# Designing a nanobody against RsfS

The target is the ribosomal silencing factor RsfS from Clostridia.

Target sequence: MQEKELALQATQILYDHRAQDILGLRVAHLTVVTDYLVIASGTNALHVRALQEYLEEELEKKGVVRRRVEGEASGRWVVLDYGSVIVHLFHPEERAYYRLERLWDDGQNRLELPFNEDELVRERV

Starting nanobody, numbered sequentially along the chain: QVQLVESGGGSVQAGGSLRLSCAASGVTLSISVLGWFRQAPGKQREFVAAINLRSGNTYYADSVKGRFTITRDNAKNTMYLQMDSLKPEDTAVYYCNAKTPLSIPPEGAYWGQGTQVTVSS

Predicted starting complex, target first:
Amino acid sequence: MQEKELALQATQILYDHRAQDILGLRVAHLTVVTDYLVIASGTNALHVRALQEYLEEELEKKGVVRRRVEGEASGRWVVLDYGSVIVHLFHPEERAYYRLERLWDDGQNRLELPFNEDELVRERV
Amino acid sequence: QVQLVESGGGSVQAGGSLRLSCAASGVTLSISVLGWFRQAPGKQREFVAAINLRSGNTYYADSVKGRFTITRDNAKNTMYLQMDSLKPEDTAVYYCNAKTPLSIPPEGAYWGQGTQVTVSS
């Protein structure tokens, strides 16, 4: 449980803070390094840094502390290592250029997310 | 320590073929993807092909799909890129690389030294 639940909680936190194009992938059949990838975009470099900070803060409140972070200085591609879950946060230009998910999305390994991206529009009051 | 050495580059006429090799040593279980990138003068390094080491799944850039084939010889820890129907636009230095799910190129991946491919019209 805890690995999948951690991945889903990470996606929920990112959704709550307006991350775009949120994707969760089960990758245990593709690598020994981790069980899940979470991939999301901010709207700009500042938003990417804010998403990183929100994620770290919210998970820390739940007793989950990241092991390491890479790429944070630029705010264009940040990787947070939680062990069983690795989170990739992108500036949208970087994501469009590298298309990281094509290396890890095999067409059958997407997580069902705890939210619908369309529901944000319908549920606002 | 992961080390990658490319070979097999050279010059050919358009429509010709080359086969690149990438010999890998020191590869640990954490290395999940081997791949090829290329860089033409004045351009950014671009993705060409990759293979996932656990699944065997292969991935290709649209510009090379159907012309290039990536394979791996597990016994020799060697990856190959068969390049057919070469075009002048394929002229570049070709690099192999090795990645984990944490890799942010260039710092978070392992790279070879590169091998030159030149395609004349």
């Amino acid at each position: 449980m805890q690995e999948k639940e951690l991945a889903l909680q990470a996606t929920q936190i990112l959704y709550d803070h307006r991350a775009q194009d949120i994707l969760g992938l089960r990758v245990a059949h593709l690598t020994v390094v981790t069980d899940y990838l979470v991939i999301a975009s901010g709207t700009n470099a500042l938003h990417v840094r804010a998403l990183q900070e929100y994620l770290e803060e919210e998970l820390e409140k739940k007793g989950v502390v990241r092991r390491r972070v890479e790429g944070e200085a630029s705010g264009r591609w940040v990787v947070l290592d939680y062990g069983s879950v690795i989170v990739h946060l992108f500036h949208p230009e970087e994501r469009a250029y590298y298309r990281l998910e094509r290396l890890w999305d095999d067409g059958q390994n997407r997580l069902e997310l705890p939210f619908n991206e369309d529901e944000l529009v319908r549920e606002r009051v | 320590q992961v080390q990658l050495v490319e070979s097999g580059g050279g010059s050919v006429q358009a429509g010709g073929s080359l086969r690149l090799s990438c010999a890998a040593s020191g590869v640990t279980l954490s290395i999940s993807v081997l791949g090829w990138f290329r860089q033409a003068p004045g351009k950014q390094r671009e993705f060409v092909a990759a293979i996932n080491l656990r699944s065997g799944n292969t991935y290709y850039a649209d510009s090379v799909k159907g012309r290039f084939t990536i394979t791996r010889d597990n016994a020799k820890n060697t990856m190959y890129l068969q390049m057919d129907s070469l075009k002048p636009e394929d002229t570049a230095v070709y690099y192999c690389n090795a990645k984990t799910p944490l890799s942010i190129p260039p710092e978070g991946a392992y790279w070879g030294q590169g091998t030159q491919v030149t395609v004349s019209s």

All structures and binding outcomes here are computed predictions, and none has been measured experimentally.

## 1. R54P

R54P, in CDR2, ranks far worse than the starting design. The binder's Arg54 lies against a target loop, touching His29, Leu30, Thr31 and Val32. With proline, no reliable binding pose is predicted. Losing the long side chain and constraining the backbone could both contribute.

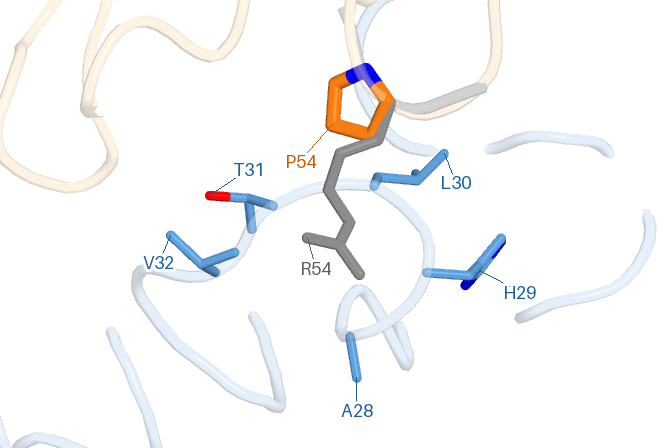
R54P laid onto the parent's pose near target His29 to Val32, with the old side chain gray, the new one orange and target residues blue. Throughout, dashed lines are the polar contacts of just the one model drawn; some don't hold up in repeat predictions, and the text doesn't count them.

## 2. V33I and L102A

Combining V33I in CDR1 with L102A in CDR3 ranks better and gives a new parent. Ile33 keeps valine's contact with target Trp104 and also reaches Leu103, plausibly through its extra carbon. Ala102 retains target Ile86 but gives up Asp81, a charged partner ill suited to leucine.

The pose also shifts. Framework contacts with target Tyr97 pass from Gln44 and Arg45 to Phe47, which leaves target Leu103, while binder Phe37 meets target Tyr98. Neither edit can be credited alone.

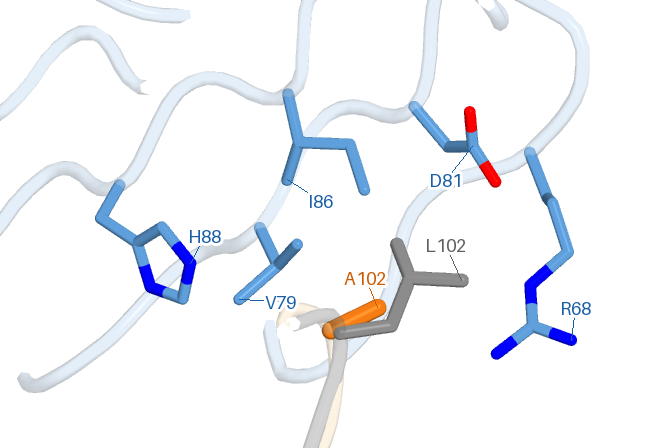
L102A near target Asp81 and Ile86.

## 3. P105R

The CDR3 edit P105R ranks far worse. Like proline, arginine rests on target Trp77, and it adds contact with Glu70. However, the pose moves, and the binder's Phe37 and Phe47 lose target Tyr98 and Tyr97 despite gains elsewhere. Proline's rigidity may help hold the parent's arrangement.

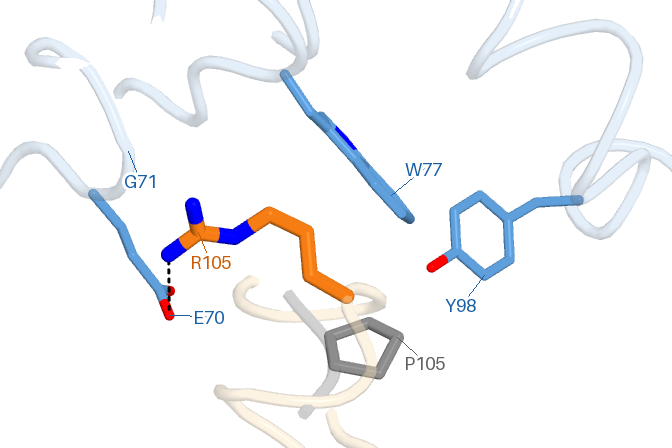
P105R near target Glu70 and Trp77.

## 4. S30D and S55R

With S30D in CDR1 and S55R in CDR2, the variant ranks far worse. Position 30 stays at the fringe of the interface. Arg55 gains target Leu30 and a salt bridge to Asp106, but loses serine's hydrogen bond to the target's Leu103 backbone. The framework phenylalanines again let go of Tyr97 and Tyr98, so new charge pairing apparently fails to offset the losses.

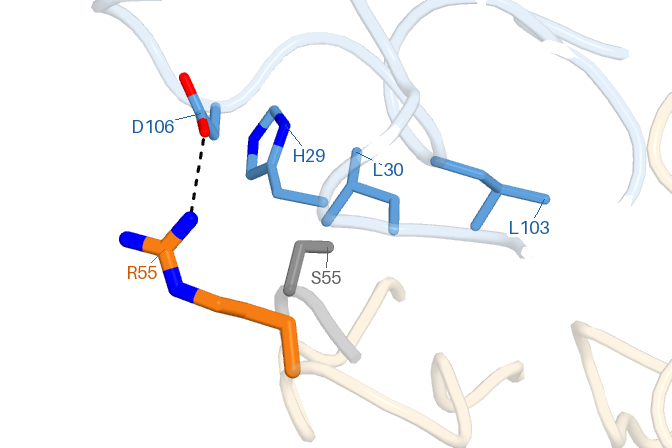
S55R near target Leu30, Leu103 and Asp106.

## 5. I104P

I104P, in CDR3, ranks worse than the parent. Isoleucine spans Glu70, Trp77 and Val79 on the target's strands, whereas proline touches only Glu70. Binder Asn52 and Asn57 also lose hydrogen bonds to the backbone of target Leu103 and Arg102. The compact ring seems unable to cover this largely hydrophobic patch.

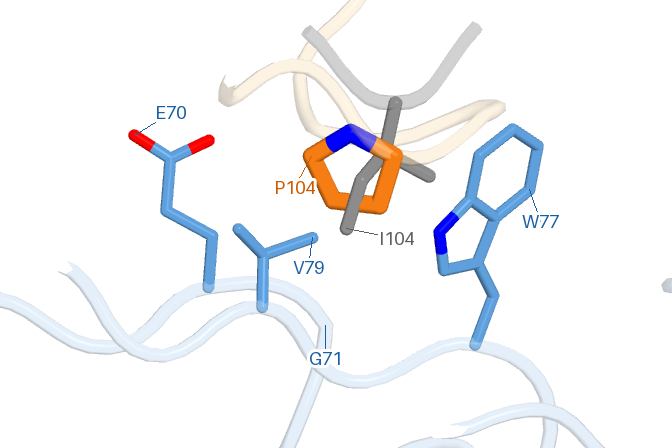
I104P near target Glu70, Trp77 and Val79.

## 6. K99R

K99R, in CDR3, ranks better and is carried forward. The parent's lysine has no consistent target contact, and arginine only grazes target Trp77, Tyr98 and Leu103. Binder Tyr59 even loses a hydrogen bond to the target's Tyr97 backbone. Arginine's longer reach and flat guanidinium group may suit aromatic neighbors, but such faint contacts hardly explain the gain.

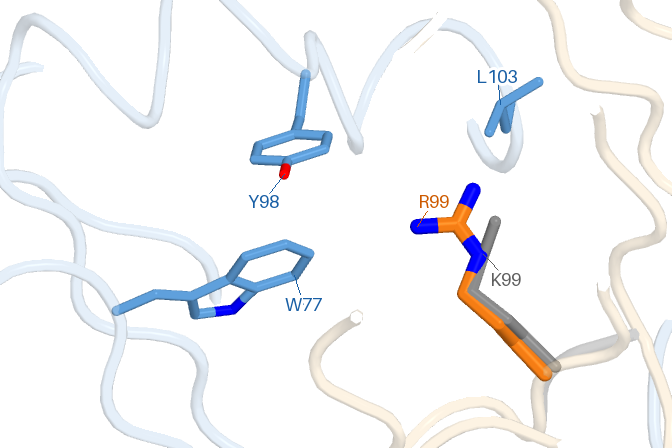
K99R near target Trp77, Tyr98 and Leu103.

## 7. A50S and Y59S

The CDR2 pair A50S and Y59S ranks about level with the parent, which is kept. Position 50 touches target Leu103 either way. Tyr59 hydrogen-bonds to the target's Ala96 backbone and covers Tyr98, Arg99, Arg102 and Leu103. Serine bonds to the Tyr98 backbone instead and packs only against Leu103. The large ring appears dispensable, at least alongside A50S.

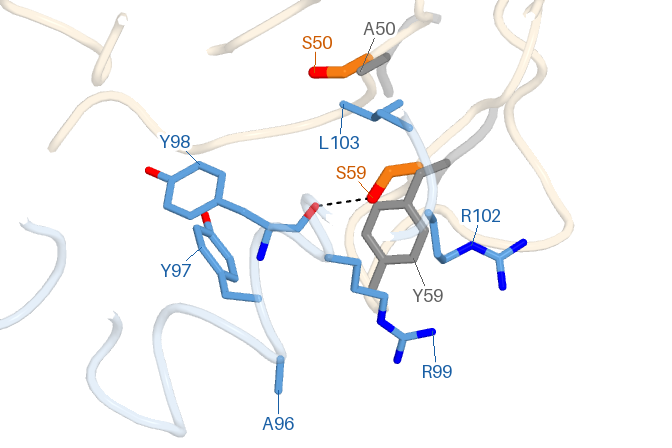
Y59S and A50S near target Ala96, Tyr98, Arg102 and Leu103.

## 8. N52Y and P101I

N52Y in CDR2, together with P101I in CDR3, ranks far worse. In the parent, Asn52 hydrogen-bonds to the target's Leu103 backbone. Pro101 nestles against target Thr31, Val33 and Trp104, while its backbone bonds to His88. The variant has no dependable pose, perhaps because one or both larger side chains crowd these sites.

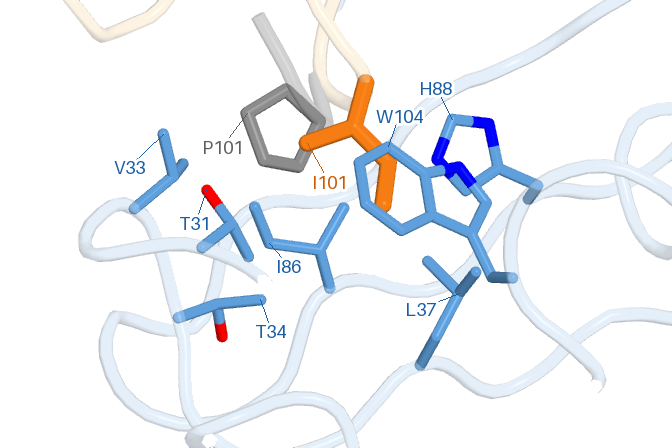
P101I near target Thr31, Val33, His88 and Trp104.

## 9. S30D and I104S

Pairing S30D in CDR1 with I104S in CDR3 ranks far worse. Asp30 merely brushes target Val33. Of isoleucine's target partners, Glu70, Trp77, Val78 and Val79, serine keeps only Trp77. Binder Ile33, Ala50 and Ser55 also lose target Leu103. Reduced hydrophobic coverage is a likely cause, though Asp30 may share responsibility.

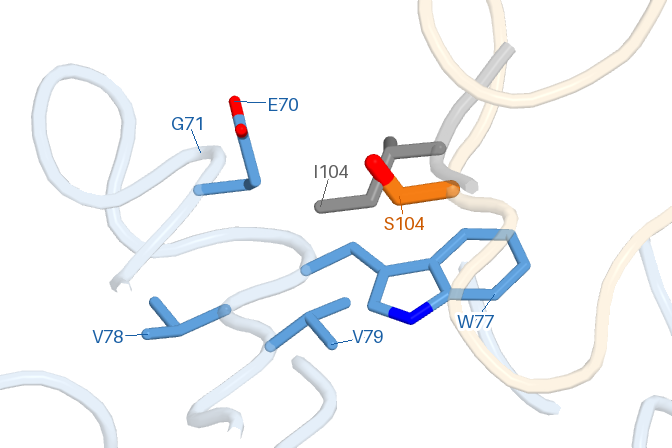
I104S near target Glu70, Trp77, Val78 and Val79.

## 10. R99L

The variant carrying R99L in CDR3 ranks far worse. Leucine retains only a faint contact with target Leu103. In CDR2, Ala50 and Ser55 lose that same residue, and Asn57 loses its bond to the target's Arg102 backbone. The binder's arginine may therefore support neighboring contacts in a way that a shorter, nonpolar side chain cannot.

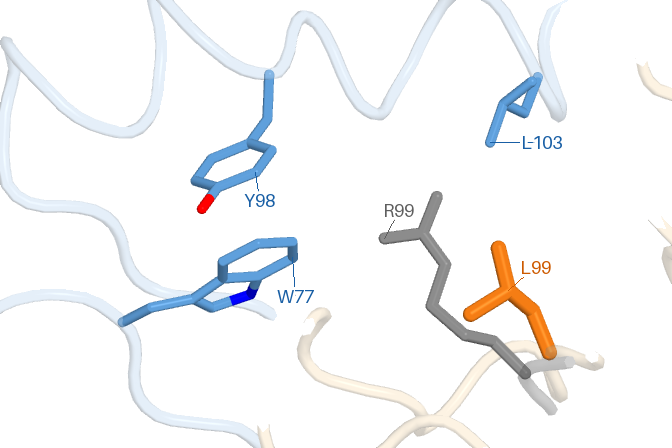
R99L near target Trp77, Tyr98 and Leu103.

## 11. N57Y and P101W

N57Y in CDR2 with P101W in CDR3 ranks far worse. The parent's Asn57 hydrogen-bonds to the backbone of target Arg102 and Asp105, and its Pro101 fits against target Thr31, Val33 and Trp104. With two aromatic replacements, the predicted pose becomes uncertain. Excess bulk is plausible, but the edits cannot be separated.

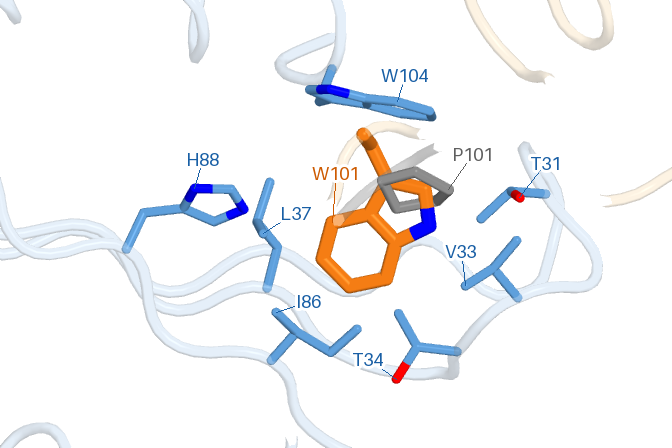
P101W near target Thr31, Val33, His88 and Trp104.

## 12. S103T and A109G

Two CDR3 edits, S103T and A109G, rank better together, and both enter the parent. Threonine, like serine, only skims target Trp77, and position 109 has no lasting contact before or after. Elsewhere, binder Ser55 gains target Leu30. The contacts explain little, so an effect on loop shape is only a possibility.

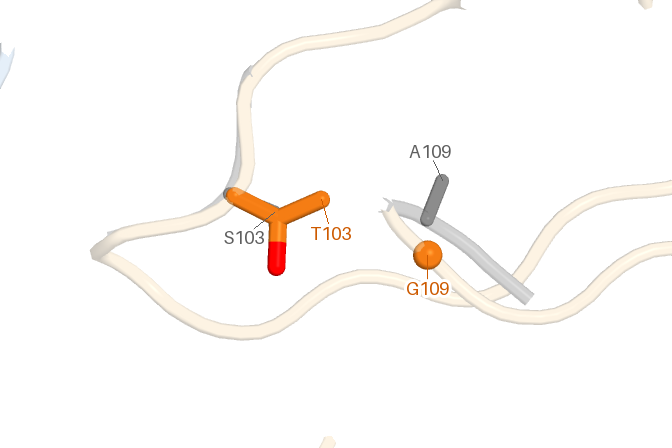
S103T and A109G, with no target residue close enough to be drawn.

## 13. T103I

T103I, in CDR3, ranks worse. The slight contact with target Trp77 disappears, and binder Ser55 loses target Leu30. Both side chains are beta-branched, so threonine's smaller size or its hydroxyl may be what suits this mostly unburied position.

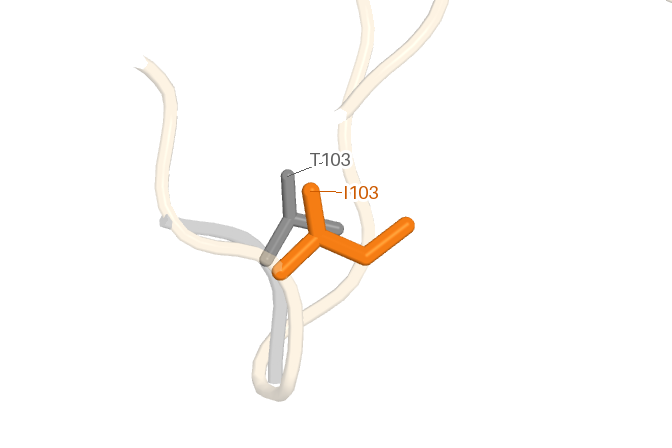
T103I, with no target residue close enough to be drawn.

## 14. R99K

Restoring lysine in CDR3 with R99K ranks far worse. Only a marginal contact with target Leu103 is lost, which does not account for so large a drop. Since both residues are positive, charge alone is evidently insufficient; arginine's shape or hydrogen bonding may matter.

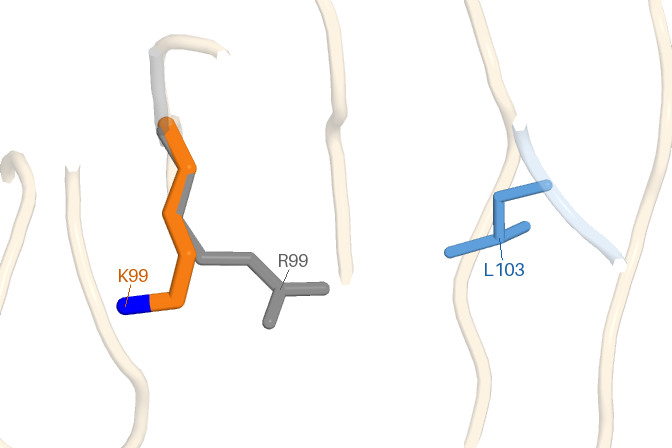
R99K near target Leu103.

## 15. I104L

I104L, in CDR3, ranks far worse. Leucine keeps target Trp77 and Val79 but misses Glu70 and Val78, and binder Ser55 loses target Leu30. The two side chains are isomers, which suggests that this patch selects for branching pattern as well as hydrophobicity.

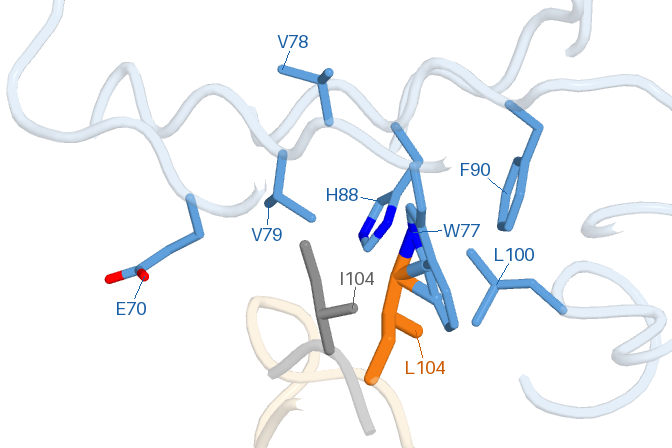
I104L near target Glu70, Trp77, Val78 and Val79.

## 16. I33S and N52F

Together, I33S in CDR1 and N52F in CDR2 rank far worse, and no credible pose emerges. Serine removes the hydrocarbon that meets target Leu103 and Trp104, while phenylalanine's side chain cannot hydrogen-bond to the Leu103 backbone. Either loss could unsettle the fit around that residue.

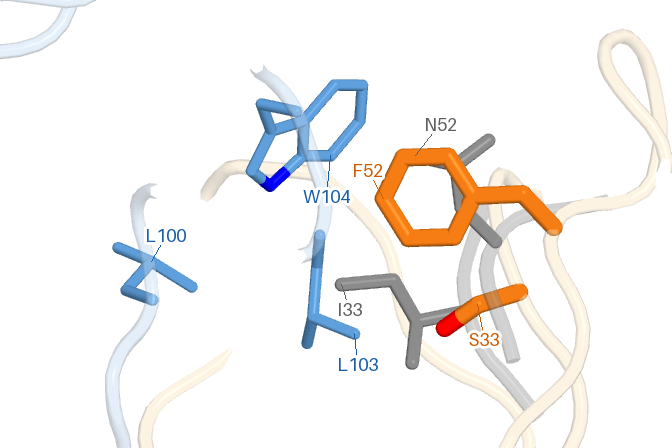
N52F and I33S near target Leu103 and Trp104.

## 17. R99K and P101A

The CDR3 combination R99K and P101A ranks far worse. Lys99 again lacks a stable contact. Ala101 preserves the backbone bond to target His88 and the contact with Trp104, but loses Thr31 and Val33. Binder Ser55 and Pro105 also lose target Leu30 and Tyr98, respectively. Because R99K alone ranks far worse, alanine's share is unclear.

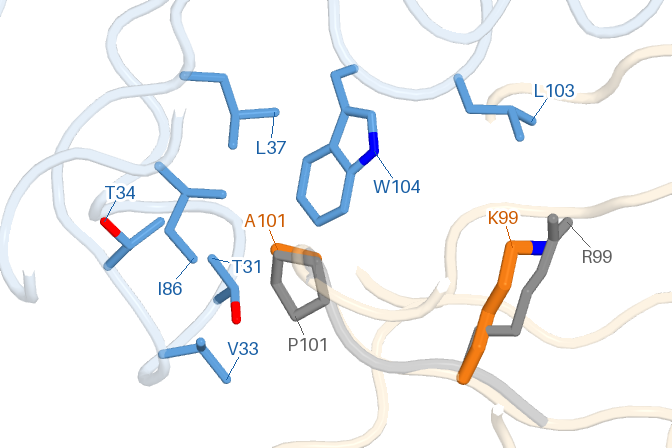
P101A and R99K near target Thr31, Val33, Leu103 and Trp104.

## What the predictions favor

The best design is variant 12, carrying V33I, K99R, L102A, S103T and A109G. It ranks far better than the start, and its interface is predicted with confidence.

Final sequence: QVQLVESGGGSVQAGGSLRLSCAASGVTLSISILGWFRQAPGKQREFVAAINLRSGNTYYADSVKGRFTITRDNAKNTMYLQMDSLKPEDTAVYYCNARTPATIPPEGGYWGQGTQVTVSS

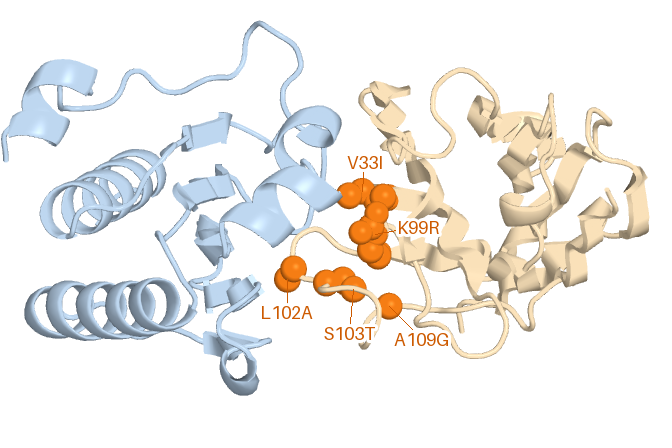
The final complex, with the target pale blue, the binder pale orange and side chains that differ from the start as orange spheres.

Around target Leu103 and Trp104, the predictions favor hydrophobic packing from binder Ile33, with small polar residues, Asn52, Ser55 and Asn57, bonding to the nearby target backbone. Framework Phe37 and Phe47 supply aromatic contacts with target Tyr97 and Tyr98, and Arg54 rests on target Leu30.

In CDR3, compact Pro101 fits against target Thr31, Val33 and Trp104, and Ala102 meets Ile86. Beta-branched Ile104 covers target Trp77 to Val79, with rigid Pro105 beside it. Binder position 99 favors arginine over lysine or leucine, and position 103 favors threonine over isoleucine, although both make little direct contact.

The predictions argue against proline at binder position 54, arginine at 105, and proline or leucine at 104. Aromatic residues at 52 or 57, replacements for Pro101, Asp30, Ser33, Arg55 and Ser104 also look unfavorable, though each is seen only alongside another edit.